Biochemist: Which surface of the target does the binder cover?

Structural biologist: A mostly helical face, with its neighbouring loops, on a STAS domain-containing protein from an unclassified Streptomyces. The structures and outcomes here are all computed, so experiments could tell a different story.

Biochemist: The target sequence is MSRSEGAGEAVVTRPRAAGSVWVIALRGEFDFESSPGVDEAITQALRTDSSPIVFDVTEVGFCDSQLLGSLLRAARERHAGLIGAGSLMRRLTEVTGTGHLLVHYADLDSACAALADGPQRG

The starting binder, a nanobody numbered sequentially along its chain, is QVQLQESGGGLVQPGGSLRLSCAASGSISSGYVMGWYRQAPGKQREPVAISFGGDNTYYAEPVKGRFTISRDNAQNKVYLQMNSLKPEDTAVYYCWLFNLRTEYSSWGQGTQVTVSS

Backbone model:
């Protein structure tokens, strides 16, 4: 887990198994300097197996557009979902028309249930 | 408020190419998501290609592999290279910008693309 000091520091966990999915949790404020940590965690999950990825963004404060872009890139490689998205991220998936790729779930259990059924990508 | 102006539309035969350009009145940076939408007659406006910054892009399925979005931040421009054009691509194409801080969209006036034999 990578960590920086100061207000709103960006933290990205390593992928953790939760049932049939990988969970990557993000916390704090994200900008250009935070992108490598996000991309690294995604790559680690993708290299391990073909399991879907759940991004827990409950504790994400500010984020720039590159965060959503990185999550969408992961969603092209694996079924993926979001839990805990705030208003900005929900608005972004709405205005970009990408909510079908990066689906919002109420909680981890809901995401696991939906993704374990193996929805087709497409 | 950022102003957007498209150019590069026109009439082209099926299989042809066009390059759309969008000039922004102010600096475009990571604070903006930018892209292209289109609206065909009788249809709703739909996203075509979106740039989130860096190499992070999204393309609608009908245009994947044929269209490429790119940004030139130094020139405050975004482009849409459209190859292998089909009659179904006929539409007004709009440059679009989303300001992450204000959460408002800005739109250009549109440029007509017509693909016809």
């Amino acid at each position: 887990m990578s960590r920086s000091e100061g207000a709103g520091e960006a933290v990205v966990t390593r992928p953790r198994a939760a049932g049939s999915v990988w969970v990557i949790a993000l916390r704090g404020e994200f900008d250009f300097e935070s992108s490598p940590g996000v991309d690294e965690a995604i790559t680690q999950a993708l290299r391990t197996d073909s399991s879907p990825i759940v991004f827990d963004v409950t504790e994400v404060g500010f984020c720039d557009s590159q965060l959503l872009g990185s999550l969408l890139r992961a969603a092209r490689e694996r079924h993926a979902g979001l839990i805990g998205a705030g208003s900005l991220m929900r608005r972004l998936t709405e205005v970009t028309g990408t909510g079908h790729l990066l689906v919002h779930y109420a909680d981890l259990d809901s995401a696991c249930a939906a993704l374990a059924d193996g929805p087709q990508r497409g | 408020q950022v102003q957007l102006q498209e150019s590069g539309g026109g009439l082209v035969q099926p299989g042809g190419s066009l390059r759309l350009s969008c000039a922004a009145s102010g600096s475009i940076s990571s604070g903006y998501v930018m892209g292209w939408y289109r609206q065909a007659p009788g249809k709703q406006r739909e996203p075509v290609a979106i740039s989130f910054g860096g190499d992070n892009t999204y393309y609608a399925e009908p245009v994947k592999g044929r269209f490429t979005i790119s940004r030139d931040n130094a020139q405050n421009k975004v482009y849409l290279q459209m190859n292998s054009l089909k009659p179904e691509d006929t539409a007004v194409y709009y440059c679009w910008l989303f300001n992450l801080r204000t959460e408002y969209s800005s739109w250009g006036q549109g440029t007509q693309v017509t693909v016809s034999s």

The first round changes the binder with S30G, N56S and E103L. What do the old residues touch, and is the set worth keeping?

Structural biologist: Ser30 in CDR1 grazes the target's Asp64 and Ser65. Asn56 in CDR2 hydrogen-bonds to its Arg73 and Gln66 backbone, and Glu103 in CDR3 rests on its Leu88. No, predicted binding declines sharply. The variant has no reliable placement, so its contacts offer no explanation.

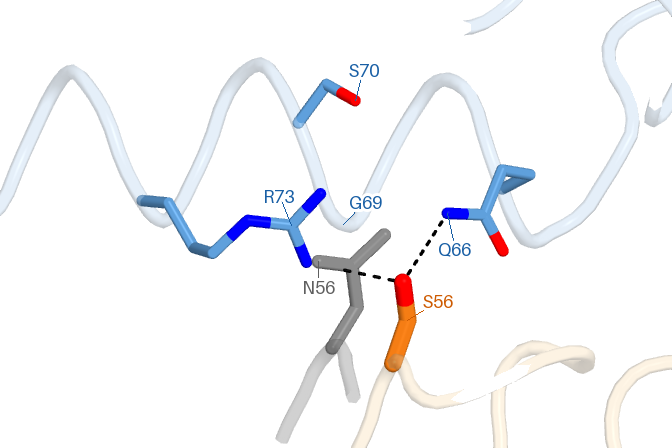
N56S near the target's Gln66, Gly69 and Arg73, with the old side chain gray, the new one orange and target residues blue. Here and below, any dashes link polar atoms that lie close in one sampled model; the discussion ignores those that don't recur across predictions.

Biochemist: Back on the starting design, which way does affinity move with G31N and Y58Q?

Structural biologist: Gly31 has no steady partner, and Tyr58 lies against the target's Thr98 and Leu101. Predicted affinity stays put, so neither change is kept. Asn31 brushes the target's Phe62, and Gln58 makes only light contacts. The binder's Ser30 engages Asp64 and Ser65, perhaps offsetting the lost ring.

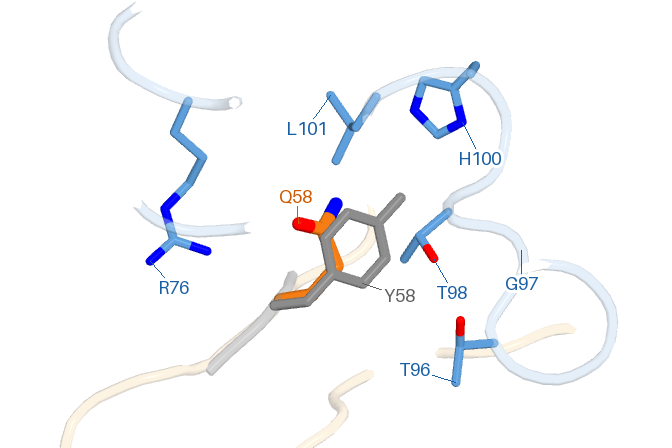
Y58Q beside the target's Arg76, Thr98 and Leu101.

Biochemist: How does a variant with S30R and G54P compare?

Structural biologist: Ser30 is marginal here, and Gly54 in CDR2 just reaches the target's Gln66. The variant closely matches the start in predicted affinity and is set aside. Arg30 skims the target's Phe32 and Pro54 its Gln66, so weak contacts seem to replace weak contacts.

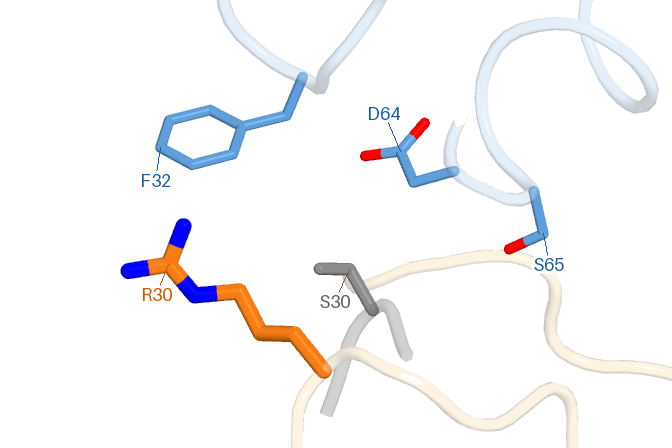
S30R near the target's Phe32, Asp64 and Ser65.

Biochemist: Do F52I, N56Q and Y58Q, all in CDR2, hurt or help?

Structural biologist: Phe52 covers the target's Ser65, Leu68, Gly69, Leu72 and Thr96, while Asn56 bonds to Gln66 and Arg73, and Tyr58 lies on Thr98 and Leu101. They help predicted binding, making this the best design so far. Ile52 sits against Leu68, Leu72 and Thr96. Both glutamines hydrogen-bond to the target's Arg76, and Gln58 also bonds to its Gly97 backbone. A compact hydrophobe may let these amides reach their partners, but the credit belongs to the set.

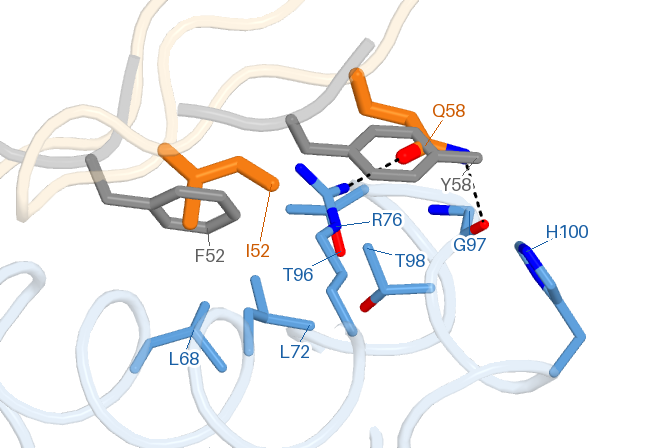
F52I and Y58Q among the target's Leu68, Leu72, Arg76 and Gly97.

Biochemist: Would adding Q58L and R101V make the complex more or less stable?

Structural biologist: Gln58 holds those new hydrogen bonds, and Arg101 in CDR3 leans on the target's Phe62. The modelled complex is less stable, so both are dropped. Val101 still meets Phe62, but Leu58 only rests on Thr98, and the binder's Ser30 lets go of Asp64 and Ser65. Leucine's side chain cannot hydrogen-bond, which plausibly contributes.

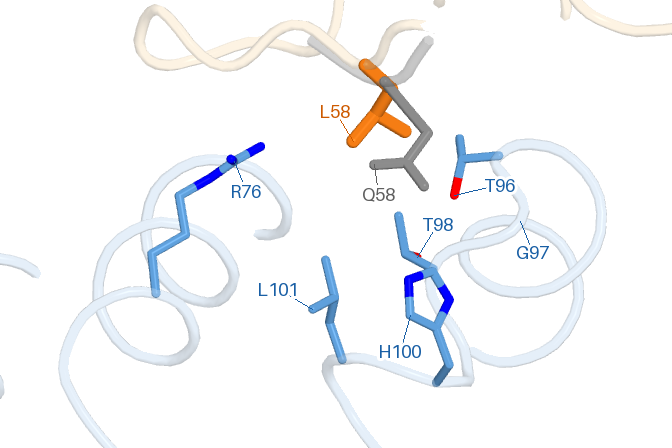
Q58L near the target's Arg76, Gly97 and Thr98.

Biochemist: Evaluate I52F, Q56N and Q58F against the best design so far.

Structural biologist: Ile52 occupies the target's Leu68 and Leu72 patch, and both glutamines hold its Arg76. The variant is expected to underperform by a wide margin. Phe52 returns to the patch, Asn56 meets only Gly69, and Phe58 lies on Leu101. Losing the side-chain bonds to Arg76 is a likely cost.

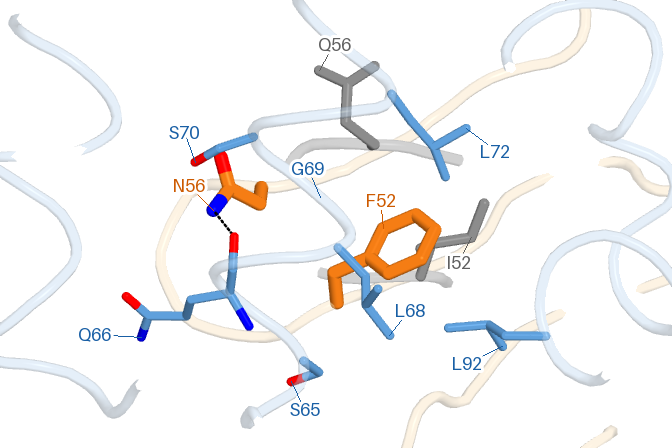
I52F and Q56N by the target's Leu68, Gly69 and Leu72.

Biochemist: Would G54Y, F98R and R101N be worth keeping?

Structural biologist: Gly54's backbone bonds to the target's Gln66 and Arg73. In CDR3, Phe98 covers its Arg91, Leu92 and Val95, and Arg101 touches Phe62. No, predicted binding falls steeply. Tyr54 keeps Gln66, and Asn101 adds a bond to the Cys63 backbone. However, Arg98 gives up hydrophobic contact and puts positive charge near the target's Arg91, making it the main suspect.

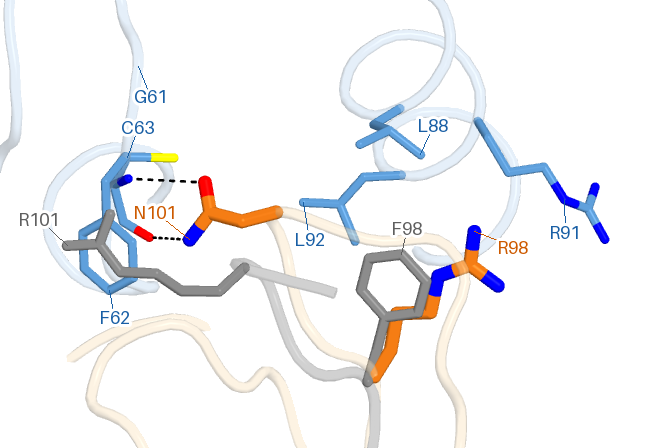
R101N and F98R near the target's Phe62, Cys63 and Arg91, with the old binder laid onto the new pose.

Biochemist: Where does affinity go with V33Q, R101I and E103T?

Structural biologist: Val33 in CDR1 lightly touches the target's Ser65, Leu92 and Thr96, Arg101 meets Phe62, and Glu103 meets Leu88. Predicted affinity goes far downward. No dependable complex emerges, leaving the cause open.

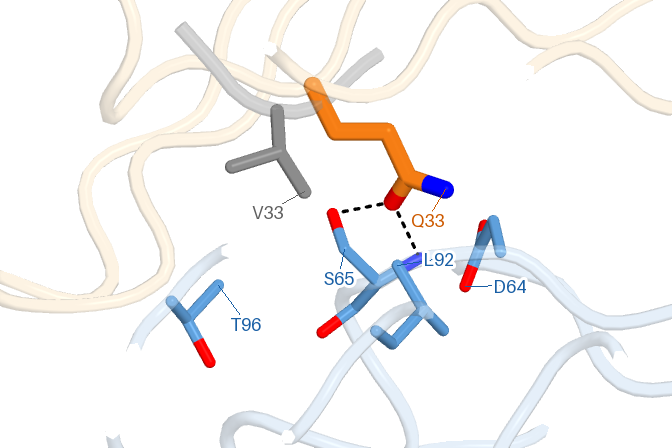
V33Q near the target's Ser65, Leu92 and Thr96.

Biochemist: How does a variant with V33M and I52D compare with the best design so far?

Structural biologist: Val33 has only those light contacts, whereas Ile52 nestles against the target's Leu68, Leu72 and Thr96. The variant falls far short in predicted affinity. Its position is again uncertain, though burying a charged aspartate against leucines would be expected to cost dearly.

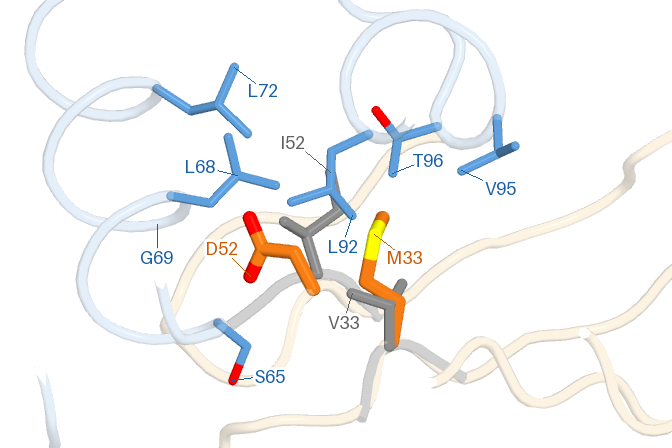
I52D and V33M near the target's Leu68, Leu72 and Thr96, with the variant laid onto the earlier design's pose.

Biochemist: Do G31N and N99Q hurt or help?

Structural biologist: Neither Gly31 nor Asn99, in CDR3, touches the target consistently. The pair helps predicted binding and joins the best design so far. Asn31 now lies against the target's Phe62, while Gln99 has no regular partner. The binder's framework Tyr37 bonds to the Val95 backbone, but Ser30 loses its hold. The Phe62 contact may help, although G31N brings no gain in its earlier pairing with Y58Q.

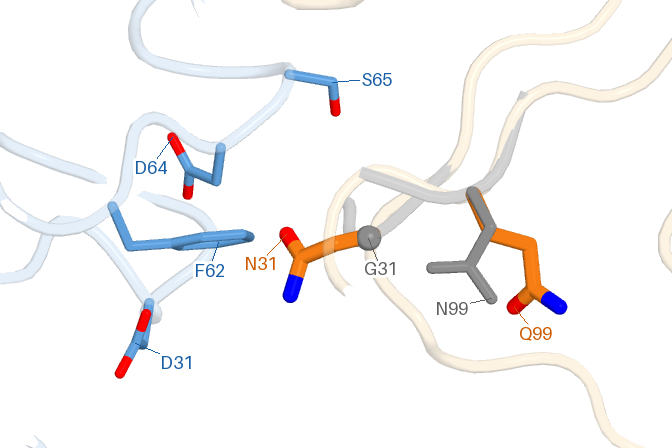
G31N and N99Q with the target's Asp31, Phe62 and Asp64.

Biochemist: With Q56E and W96R, is the complex more or less stable?

Structural biologist: Gln56 lies along the target's Gly69, Leu72 and Arg73 and bonds to Arg76. Trp96 in CDR3 rests on Val95. The complex is predicted to be much less stable, so both go. Glu56 forms salt bridges with Arg73 and Arg76 but leaves Leu72, and Gln58 loses its Gly97 bond. Arg96 still touches Val95 but approaches the target's Arg91. Repulsion and lost packing may outweigh the salt bridges.

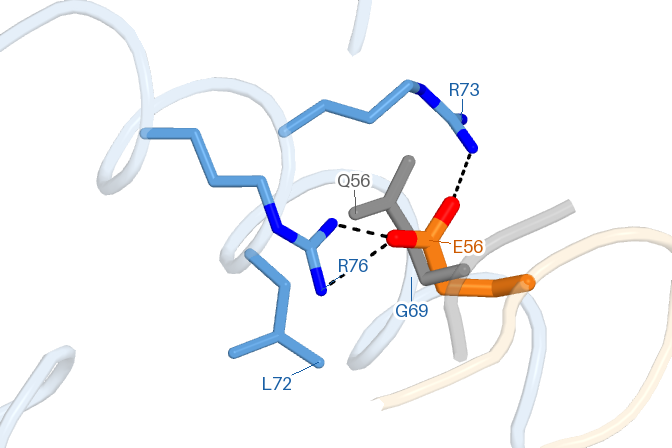
Q56E beside the target's Leu72, Arg73 and Arg76.

Biochemist: Evaluate I52L with G54E.

Structural biologist: Ile52 touches the target's Leu68, Leu72 and Thr96, and Gly54 now only skims Gln66. The variant probably underperforms in the model and is not kept. Glu54 also skims Gln66, while Leu52 loses Leu68. That suggests shape matters at 52 as well as hydrophobicity.

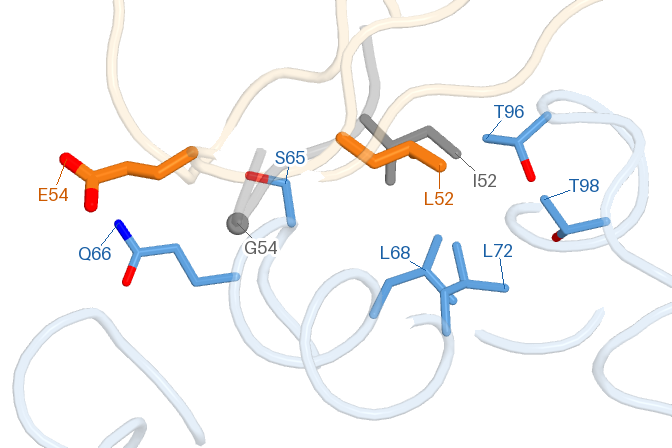
I52L and G54E near the target's Gln66, Leu68 and Leu72.

Biochemist: Are S30Y and L100K worth adopting?

Structural biologist: Ser30 is currently disengaged, while Leu100 in CDR3 sits among the target's Phe62, Asp64, Ser65 and Leu92. No, predicted binding declines greatly. Tyr30 finds no steady partner. Lys100 bonds to Ser65 and the Cys63 backbone and touches Phe62, Leu88 and Leu92. Those bonds may not repay the cost of taking its charge out of water.

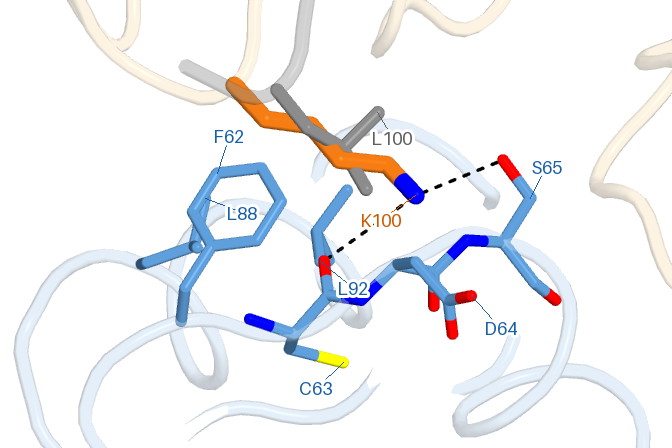
L100K among the target's Phe62, Cys63, Ser65 and Leu92.

Biochemist: Which direction does affinity take with G53Y and G54V?

Structural biologist: These CDR2 glycines make glancing contact, Gly53 with the target's Ser65 and Gly69, and Gly54 with Gln66. Predicted affinity goes nowhere, so the glycines stay. Tyr53 lies on Ser65 and Gln66, and Val54 makes no lasting contact. This polar edge seems to accept bulk without rewarding it.

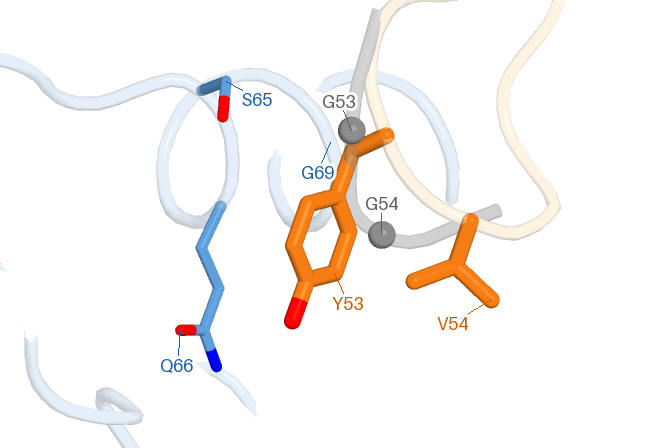
G53Y and G54V beside the target's Ser65, Gln66 and Gly69.

Biochemist: How does a variant with V33L and E103F compare?

Structural biologist: Val33 grazes the target's Ser65, Leu92 and Thr96, and Glu103 touches only Leu88. The variant outperforms the best design so far in predicted affinity and replaces it. Leu33 settles against Ser65, and Phe103 spreads over Leu88, Arg91 and Leu92. The binder's Ser30 regains Asp64 and Ser65, though Ile52 loses Leu72 and Phe98 loses Leu92. A ring plausibly suits the leucine patch better than a carboxylate, but neither change is tested alone.

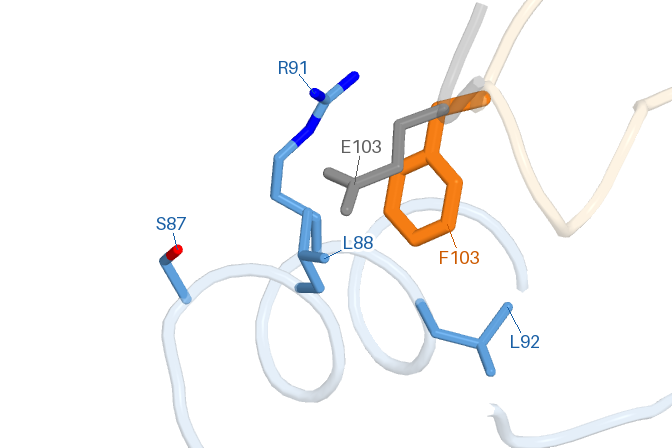
E103F by the target's Leu88, Arg91 and Leu92.

Biochemist: Do S30G and N31H hurt or help?

Structural biologist: Ser30 hydrogen-bonds to the target's Asp64 and, through its backbone, to Ser65. Asn31 now just brushes Phe62. The changes hurt predicted binding and are dropped. His31 reaches the target's Asp31, Phe62 and Asp64, but Gly30 disengages. The histidine's contacts apparently fail to make up for the serine's bonds.

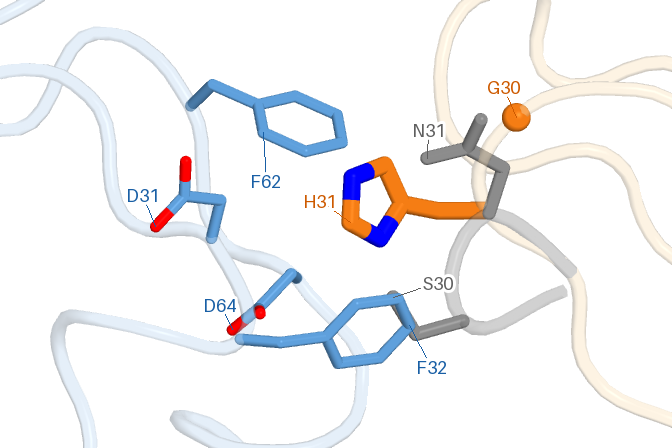
S30G and N31H near the target's Asp31, Phe62 and Asp64, with the old binder laid onto the new pose.

Biochemist: Would N31T and Y32L leave the complex more or less stable?

Structural biologist: Asn31 lightly touches the target's Phe62, and Tyr32, also in CDR1, its Ser65. The computed complex is less stable, so neither stays. Thr31 rests on Phe62 and Leu32 grazes Ser65, but the unchanged Ser30 loses its grip on Asp64 and Ser65. Its neighbours may help position it.

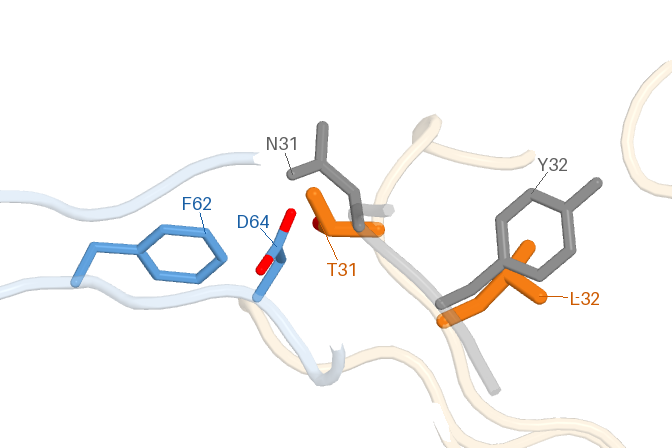
N31T and Y32L near the target's Phe62 and Asp64.

Biochemist: Evaluate I52F, Q56N and F103E, which restore starting residues.

Structural biologist: Ile52 touches the target's Leu68 and Thr96, Gln56 holds Arg76, and Phe103 covers Leu88, Arg91 and Leu92. The variant is predicted to underperform heavily. Phe52 makes broad contact, but Asn56 bonds to Arg73 instead of Arg76, Glu103 keeps only Leu88, and the binder's Ser30 loses Asp64. This supports the replaced residues as a group.

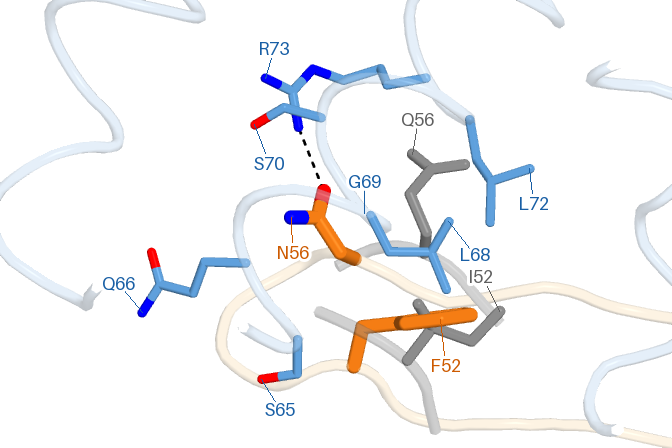
I52F and Q56N near the target's Leu68, Leu72 and Arg73.

Biochemist: Which design is best overall?

Structural biologist: The one carrying G31N, V33L, F52I, N56Q, Y58Q, N99Q and E103F. It has a confidently modelled interface and is predicted to bind far better than the start. Its sequence is QVQLQESGGGLVQPGGSLRLSCAASGSISSNYLMGWYRQAPGKQREPVAISIGGDQTQYAEPVKGRFTISRDNAQNKVYLQMNSLKPEDTAVYYCWLFQLRTFYSSWGQGTQVTVSS

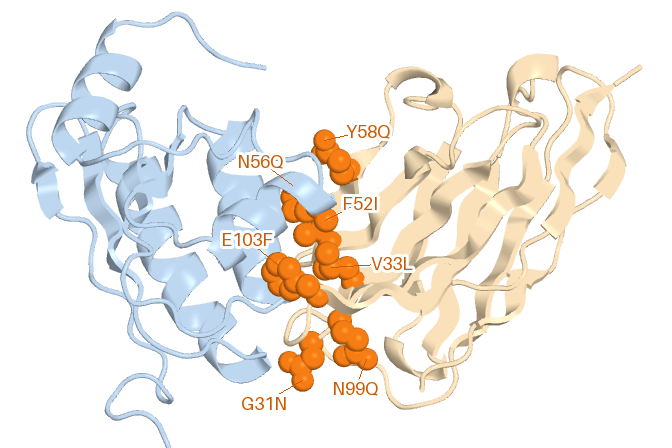
The whole final complex, with the target pale blue, the binder pale orange and side chains that differ from the start as orange spheres.

Biochemist: What does this target want from a binder?

Structural biologist: The predictions favor hydrophobic coverage bordered by hydrogen bonds, though the evidence comes from grouped changes. In CDR2, they favor isoleucine at 52 against the target's Leu68 and Thr96, and glutamines at 56 and 58 reaching its Arg76. In CDR3, Trp96 and Phe98 cover the target's Val95, Leu100 lies between Phe62 and Leu92, and Phe103 covers Leu88, Arg91 and Leu92. The binder's Arg101 meets Phe62 and forms a salt bridge with Glu29. In CDR1, Leu33 rests on the target's Ser65, and Ser30 bonds to Asp64 and Ser65, although those bonds come and go.

The predictions argue against charges at binder positions 52 and 100, arginine at 96 or 98 near the target's Arg91, and hydrophobes at 58 in place of the bonded glutamine. Extra bulk at 53 and 54 brings no predicted gain.